# Minibinder variants against a bacterial putative pterin-4-alpha-carbinolamine dehydratase

A lone glutamate was the only acidic residue in the site studied on this bacterial putative pterin-4-alpha-carbinolamine dehydratase. It sat on a strand, in a surface otherwise made largely of aliphatic residues, tyrosines and histidines. No binding measurements entered this account, and every structure and effect described was predicted.

Target sequence: MIELSSKQCTESPGDGSALGQDETEELLSSLEPRWQLGEERKSISFTFTFDNYYQTMAFVNVVAQIAHQQNHHPELLISYRQCNIRYSTHSVGGLSVNDFICAAKINIAQKL

Starting minibinder, 80 residues: SLEFVPPLMNLLQAGLKAFDVPPSEQKEVKQEVLDRIKEVAGTGDPFELKFDLPIAGVTIIVRVELKPDDFEIRIRFDPN

The predicted pose of the binder on its target:
């Protein structure tokens, strides 16, 4: 399988329908294990924890750059030392491959 | 304590830049969030603001809850 982090988000992912259960589970299994599937398989989320707010803010800027570059934007829940990231795709009413591509890019960027 | 305000404004600025919000609207959004923080500073009441930004093609939802030694900010971006 080609690594998700090397792919690019598209404006019309798939056929315009949300991913089915089998596709969702396959893509989720290729991500860092701490990514969690939301209710009704409509989102994925991950909570990042930091030592201080400067690290948290630097990470938020990284997330913002990825969202801008990919034109695919997460919901963020941010405090001094944590950032919860939730991806979903409004146009399909659930998850698309774009959500998983961006999640993979986030994990690669955080490791650097 | 208001030590959370600089990091909040930096987080808001980062999101506004990421979505290519025009500078004049960025200033207005930031000012409205700051004004609301001042309004609730004495009570610590949480608040939620919704910004419909038609040029950027997005609605931004910002929720802020003040806590004794922390803060909680939720930012969501809904494409129009």
């Amino acid at each position: 399988m080609i690594e998700l982090s090397s792919k690019q988000c598209t404006e019309s992912p798939g056929d315009g329908s949300a991913l089915g259960q089998d596709e969702t589970e396959e893509l989720l299994s290729s991500l860092e294990p701490r990514w969690q599937l939301g209710e009704e398989r409509k989102s994925i989320s991950f909570t990042f924890t930091f030592d201080n707010y400067y690290q948290t803010m630097a990470f938020v800027n990284v997330v913002a750059q990825i969202a801008h570059q990919q034109n695919h934007h997460p919901e963020l829940l941010i405090s001094y030392r944590q950032c919860n990231i939730r991806y979903s795709t409004h146009s399909v009413g659930g998850l698309s491959v774009n959500d998983f591509i961006c999640a993979a890019k986030i994990n690669i960027a955080q490791k650097l | 304590s208001l030590e959370f305000v600089p990091p909040l404004m930096n987080l808001l600025q980062a999101g506004l830049k990421a979505f290519d919000v025009p500078p004049s609207e960025q200033k207005e959004v930031k000012q409205e969030v700051l004004d609301r923080i001042k309004e609730v500073a004495g009570t610590g009441d949480p608040f939620e603001l919704k910004f419909d930004l038609p040029i950027a093609g997005v609605t931004i939802i910002v929720r802020v809850e003040l806590k004794p030694d922390d803060f909680e900010i939720r930012i969501r971006f809904d494409p129009n």

In the starting model, the binder's third strand paired with that target strand, with backbone hydrogen bonds from binder Ile73 and Ile75 to target Ile78 and Leu76, respectively. Binder Arg74 formed a salt bridge with the glutamate, Glu75, while the binder's first helix rested against target Val60 and His73. Each variant was built on and compared with the template, the best design up to that point.

## E3R

The predicted verdict on E3R was neutral for binding. Glu3, in the binder's first helix, had only grazed target Tyr80, whereas arginine packed against it. Arginine often lies well on an aromatic ring, but this contact brought no evident benefit, and the starting design remained the template.

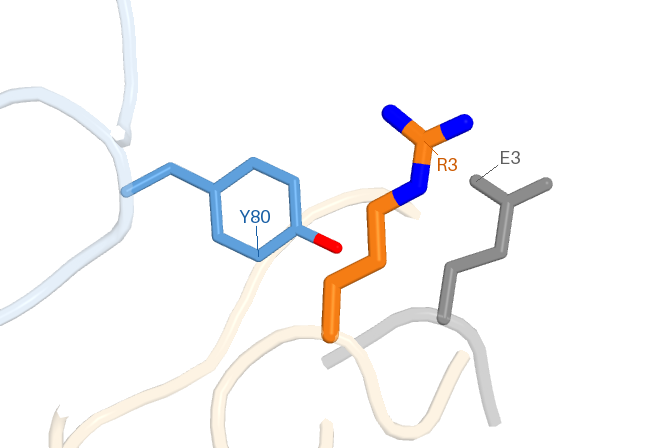
E3R beside target Tyr80, with the old side chain in gray, the new one in orange and the target in blue. These views use one predicted model apiece and draw its polar contacts as dashes; a bond that most other predictions lack is treated as absent in the text.

## A18T and P79D

In the models, A18T with P79D appeared to boost binding. In the binder's first helix, Ala18 had scarcely reached target His68 and His73; threonine packed against Asn71 and His73 and hydrogen-bonded to the latter. Binder Asp79, in a loop, gave up most of proline's contact with target His90, and binder Phe19 lost its packing on His73. Threonine's polar contact was a plausible source of the gain, although neither mutation was tested alone. Both entered the template.

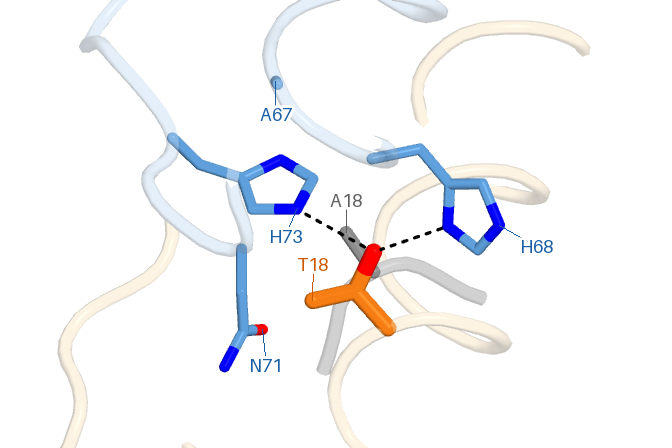
A18T among target Ala67, His68, Asn71 and His73, with the old binder laid onto the new pose.

## I75M and R76E

Together, I75M and R76E made predicted binding weaker. On the binder's pairing strand, Met75 kept the backbone hydrogen bond to target Leu76 but lost isoleucine's packing there. Binder Glu76 replaced a salt bridge to target Glu75 with a close approach of like charges. Either poorer packing or repulsion could have caused the decline, and neither mutation was kept.

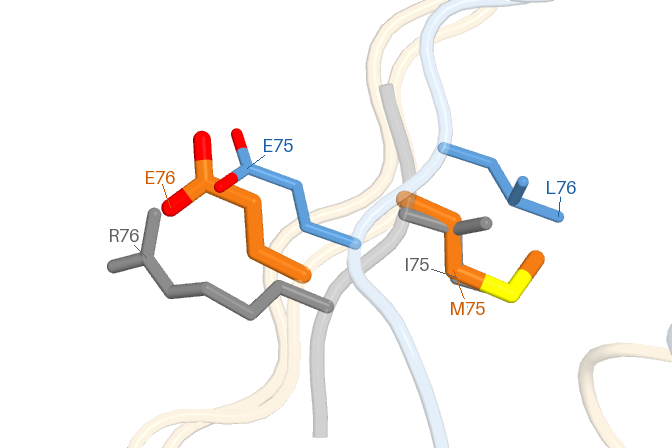
I75M and R76E with target Glu75 and Leu76.

## I75R

With I75R, the binder's expected affinity fell far below the template's. Binder Ile75 had packed against target Leu76 and paired with its backbone, but the arginine variant could not be placed reliably on the target. Its contacts were therefore unknown, though a charge probably suited this nonpolar spot poorly. The template kept isoleucine.

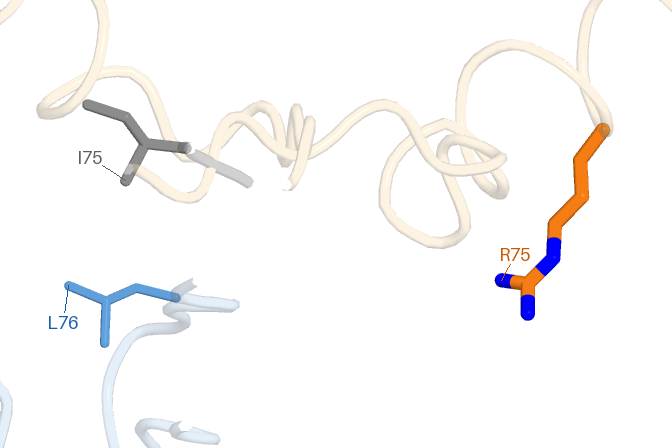
I75R near target Leu76, with the variant laid onto the earlier design's pose.

## A14N and T18A

There was reason to expect weaker binding from A14N with T18A. In the binder's first helix, Asn14 packed against target His68, which alanine had only brushed, but Ala18 lost threonine's hydrogen bond to target His73 and most of its packing. Contacts from binder Pro7 to target Val60 and binder Phe77 to target His73 also disappeared. These losses may have outweighed the new contact, though the two mutations could not be judged separately. Both were dropped.

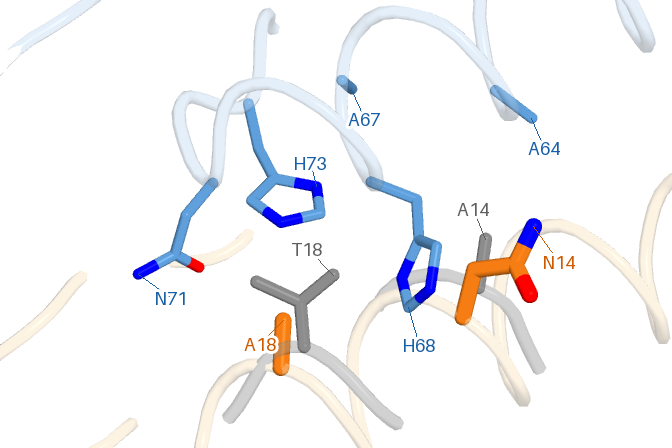
T18A and A14N with target Ala64, Ala67, His68, Asn71 and His73.

## L11S and D69E

For L11S with D69E, the computed verdict was destabilizing for binding. Leu11, in the binder's first helix, had packed against target Val60, Ala64 and Leu76, a hydrophobic patch that the small, polar serine hardly reached. Binder Phe71 and Ile75 also lost packing on target Met57 and Leu76, respectively. Binder loop residue 69 only skimmed target Tyr80 in either form, making the missing leucine the likelier cause. The template was unchanged.

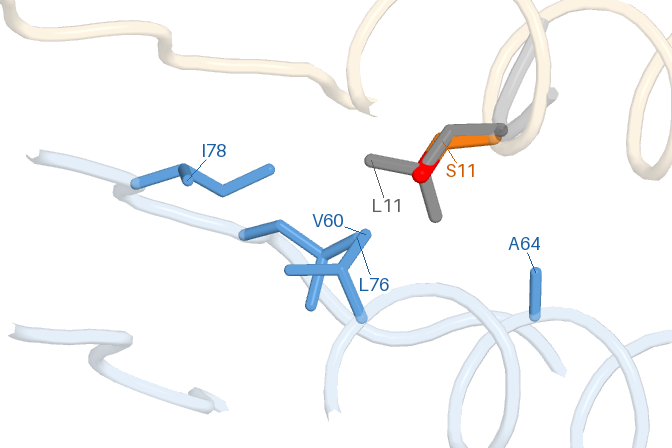
L11S facing target Val60, Ala64, Leu76 and Ile78.

## I75R and D78G

I75R with D78G appeared to compromise modelled binding severely. In the template, binder Ile75 had contacted target Leu76, and binder loop residue Asp78 had hydrogen-bonded to target His90; the variant gave no trustworthy arrangement of the complex. I75R had behaved this way alone, so arginine was probably enough to explain the result. Neither mutation was carried forward.

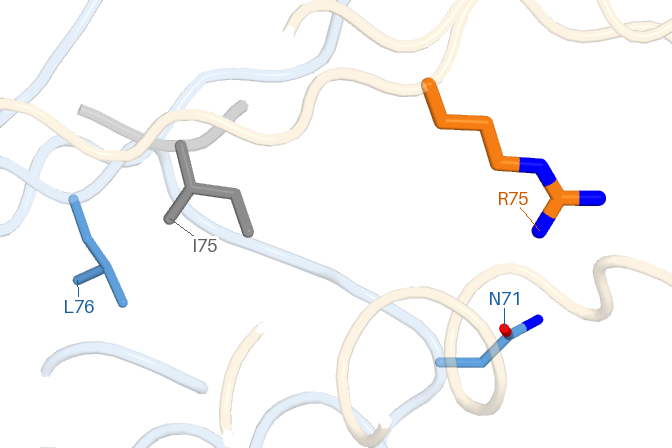
I75R near target Asn71 and Leu76, with the variant laid onto the earlier design's pose.

## E3A and D78E

E3A and D78E together made predicted binding essentially no different. In the binder's first helix, Ala3 retained glutamate's packing on target Tyr53 and added a hydrogen bond to it through the backbone. In the loop, binder Glu78 lost aspartate's hydrogen bond to target His90 and found no lasting partner. The effects could have cancelled or both been small, and the template stood.

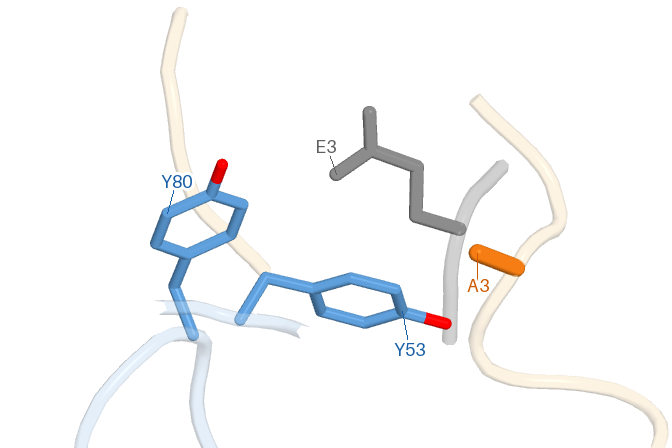
E3A, from the double mutant, with target Tyr53 and Tyr80.

## E3A

With E3A alone, computed affinity was neither appreciably raised nor lowered. Binder Ala3 again kept the packing on target Tyr53 and added the backbone hydrogen bond. Alongside the preceding variant, this suggested that neither the binder's Glu3 side chain nor its Asp78 hydrogen bond contributed much. E3A was not adopted.

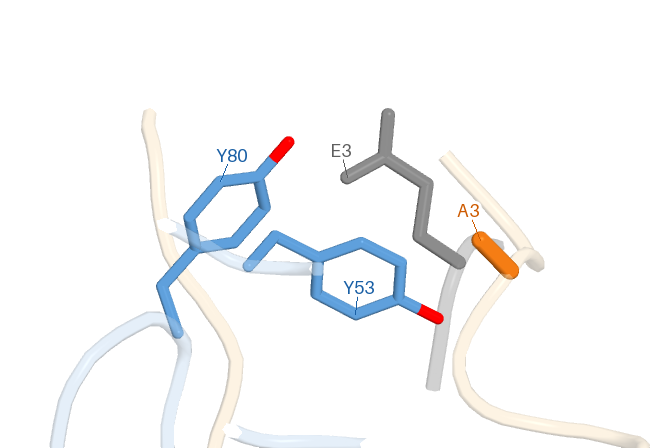
E3A with target Tyr53 and Tyr80.

## F4L and A14S

There was reason to expect much stronger binding from F4L with A14S, both in the binder's first helix. Residue 4 had no persistent target contact before or after. Binder Ala14 had lightly touched target Ala64, His68 and His73, whereas serine hydrogen-bonded to the backbone of Ala64. Meanwhile, binder Thr18 lost its hydrogen bond to target His73, and binder Phe71 its packing on target Met57.

A small hydroxyl side chain may have suited this close approach between helices, but an indirect effect of Leu4 could not be excluded. Both mutations joined the template.

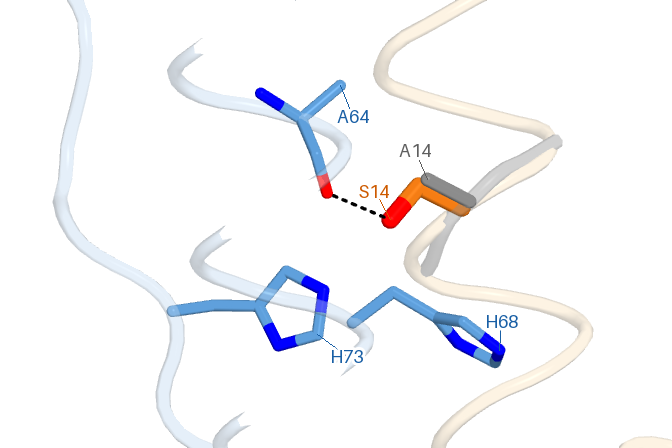
A14S beside target Ala64, His68 and His73.

## R76F

The prediction classed R76F as destabilizing for binding. On the binder's pairing strand, phenylalanine still packed against target Glu75 but could not replace arginine's salt bridge, and a new contact between binder Asn80 and target His90 did not compensate. As with the variant carrying R76E, the result suggested a preference for positive charge here. Arg76 stayed.

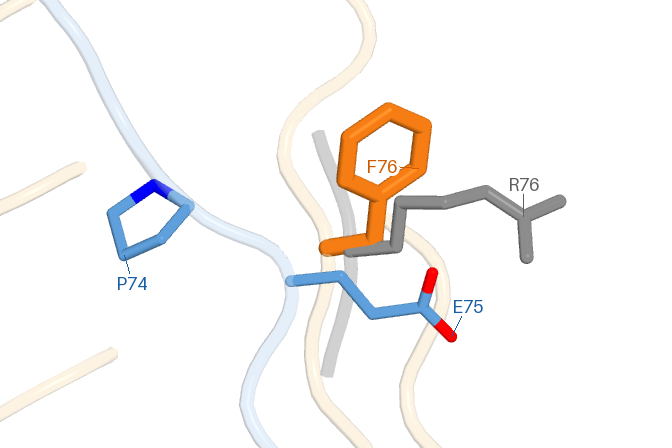
R76F with target Pro74 and Glu75.

## F77K

F77K appeared to boost predicted binding greatly. At the end of the binder's pairing strand, lysine packed against target His73 as phenylalanine had, but the binder shifted on the target. Binder Leu4 and Pro7 gained packing on target Tyr80, and the Pro7 backbone hydrogen-bonded to target Tyr53, while binder Glu3 lost its contacts with both tyrosines.

The local contact did not explain the gain, which may instead have come from reseating the first helix. This variant became the template.

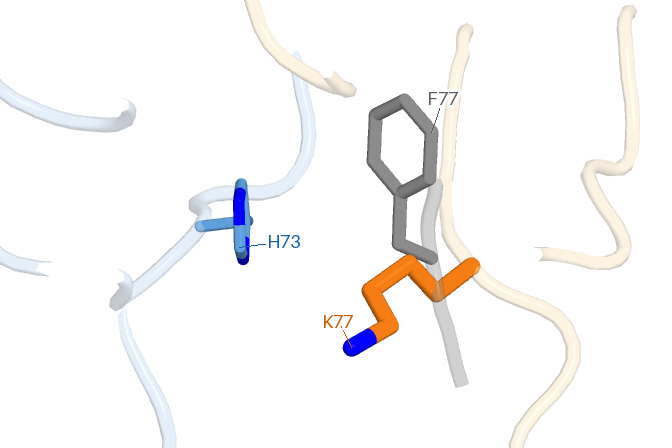
F77K beside target His73.

## K17N and A41I

With K17N and A41I, expected affinity stayed about level with the template's. Binder helix residue 17 remained at the fringe of target Asn61 and Ala64, and binder loop residue 41 made no stable target contact in either form. Binder Asp20 gained packing on target His68 without evident benefit. Neither mutation was retained.

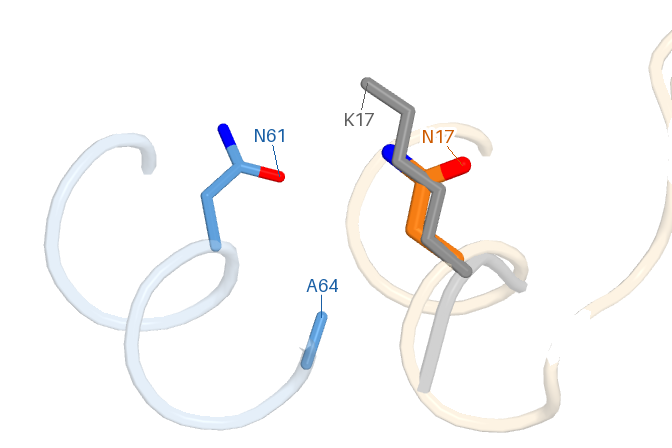
K17N near target Asn61 and Ala64.

## I73V

I73V was expected to make binding neither stronger nor weaker. On the binder's pairing strand, valine preserved isoleucine's backbone hydrogen bond with target Ile78. Both residues are beta-branched and favor strands, so the extra carbon was apparently dispensable here. The template kept Ile73.

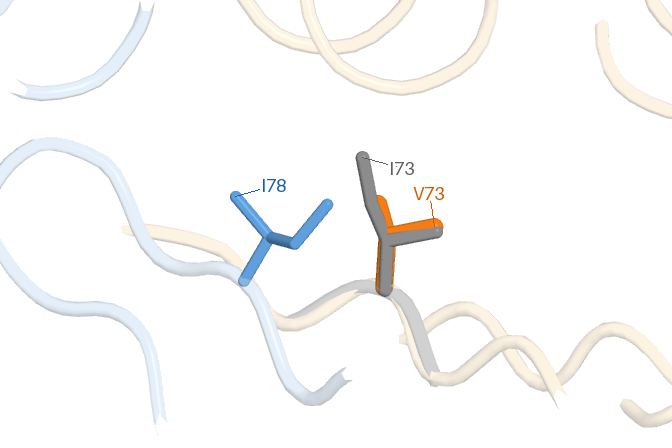
I73V opposite target Ile78.

## T18V and G42D

The models gave reason to expect little change in binding from T18V with G42D. Binder Thr18 by now packed against target Ala64, Pro74 and Leu76; the similarly shaped valine kept these contacts and added Val63. The hydroxyl thus seemed unnecessary in this nonpolar setting. Binder loop residue 42 had no consistent target contact before or after, and both mutations were left out.

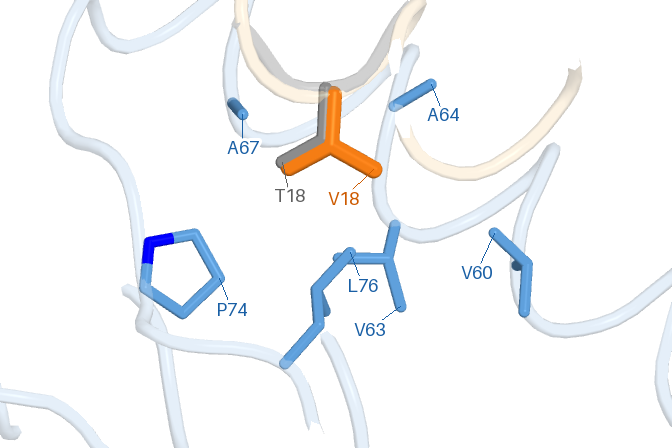
T18V among target Val60, Val63, Ala64, Ala67, Pro74 and Leu76.

## F71Y and I75V

The computed verdict on F71Y with I75V was destabilizing for binding. On the binder's pairing strand, Tyr71 still packed against target Ser79 and Tyr80 but lost the backbone hydrogen bond to Ser79, while binder Val75 kept its backbone pairing with target Leu76. Binder Pro7 lost its hydrogen bond to target Tyr53, and binder Glu72 its packing on target Leu77. New contacts from binder Asn10 and Asp20 to target Tyr53 and His68 did not make up the difference. Either the added hydroxyl or the shorter side chain may have unsettled the fit, and neither was kept.

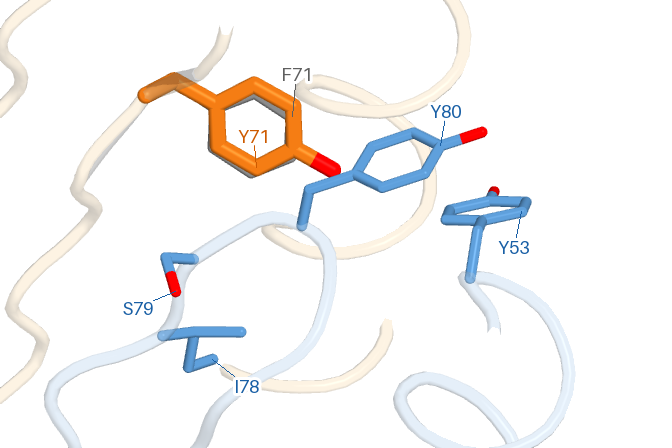
F71Y with target Tyr53, Ile78, Ser79 and Tyr80.

## D70S and R76K

D70S with R76K appeared neutral for modelled binding. Binder Ser70, in a loop, lost aspartate's hydrogen bond to the backbone of target Tyr80, and binder Phe71 lost its backbone bond to target Ser79. Binder Lys76 packed against target Glu75 as arginine had, preserving a positive charge nearby, which may explain why it was tolerated. The template did not change.

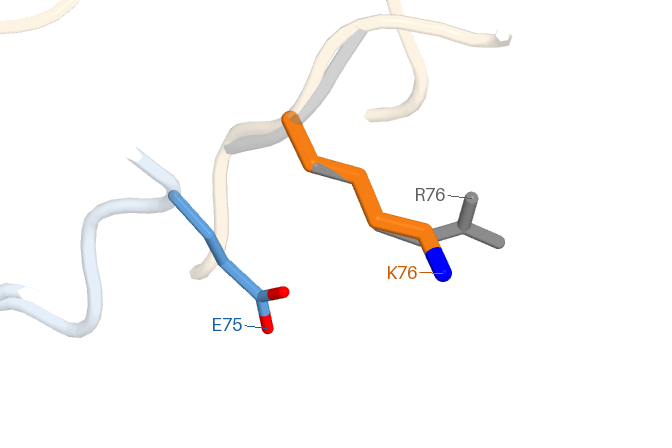
R76K beside target Glu75.

## The final design and what the target favored

The best design carried F4L, A14S, T18 in place of Ala18, F77K and P79D, and was predicted to bind far better than the start, with a confidently modelled interface.

Final sequence: SLELVPPLMNLLQSGLKTFDVPPSEQKEVKQEVLDRIKEVAGTGDPFELKFDLPIAGVTIIVRVELKPDDFEIRIRKDDN

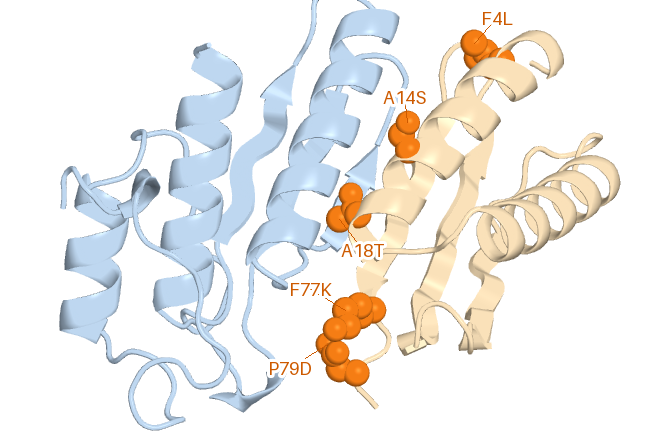
The whole final complex, with the target in pale blue, the binder in pale orange and side chains that differ from the start as orange spheres.

The predictions favored a binder strand paired with target Leu76 and Ile78 through binder positions 75 and 73. Position 73 accepted isoleucine or valine, whereas every variant replacing Ile75 fared worse, although methionine and valine were tested only alongside other mutations. Target Glu75 was best met by positive charge, from binder Arg74 and either arginine or lysine at 76. Lysine was strongly preferred to phenylalanine at binder position 77, and binder Phe71 covered target Ser79 and Tyr80.

On the binder's first helix, the favored design placed hydrophobic Leu11 against target Tyr53, Thr56, Met57 and Ile78. It had a small polar serine at 14, finally hydrogen-bonded to target Asn61, and accepted threonine or valine at 18. The predictions argued against arginine at binder position 75 and phenylalanine at 76 and, less directly, against an acid facing target Glu75 or a small polar residue in place of binder Leu11.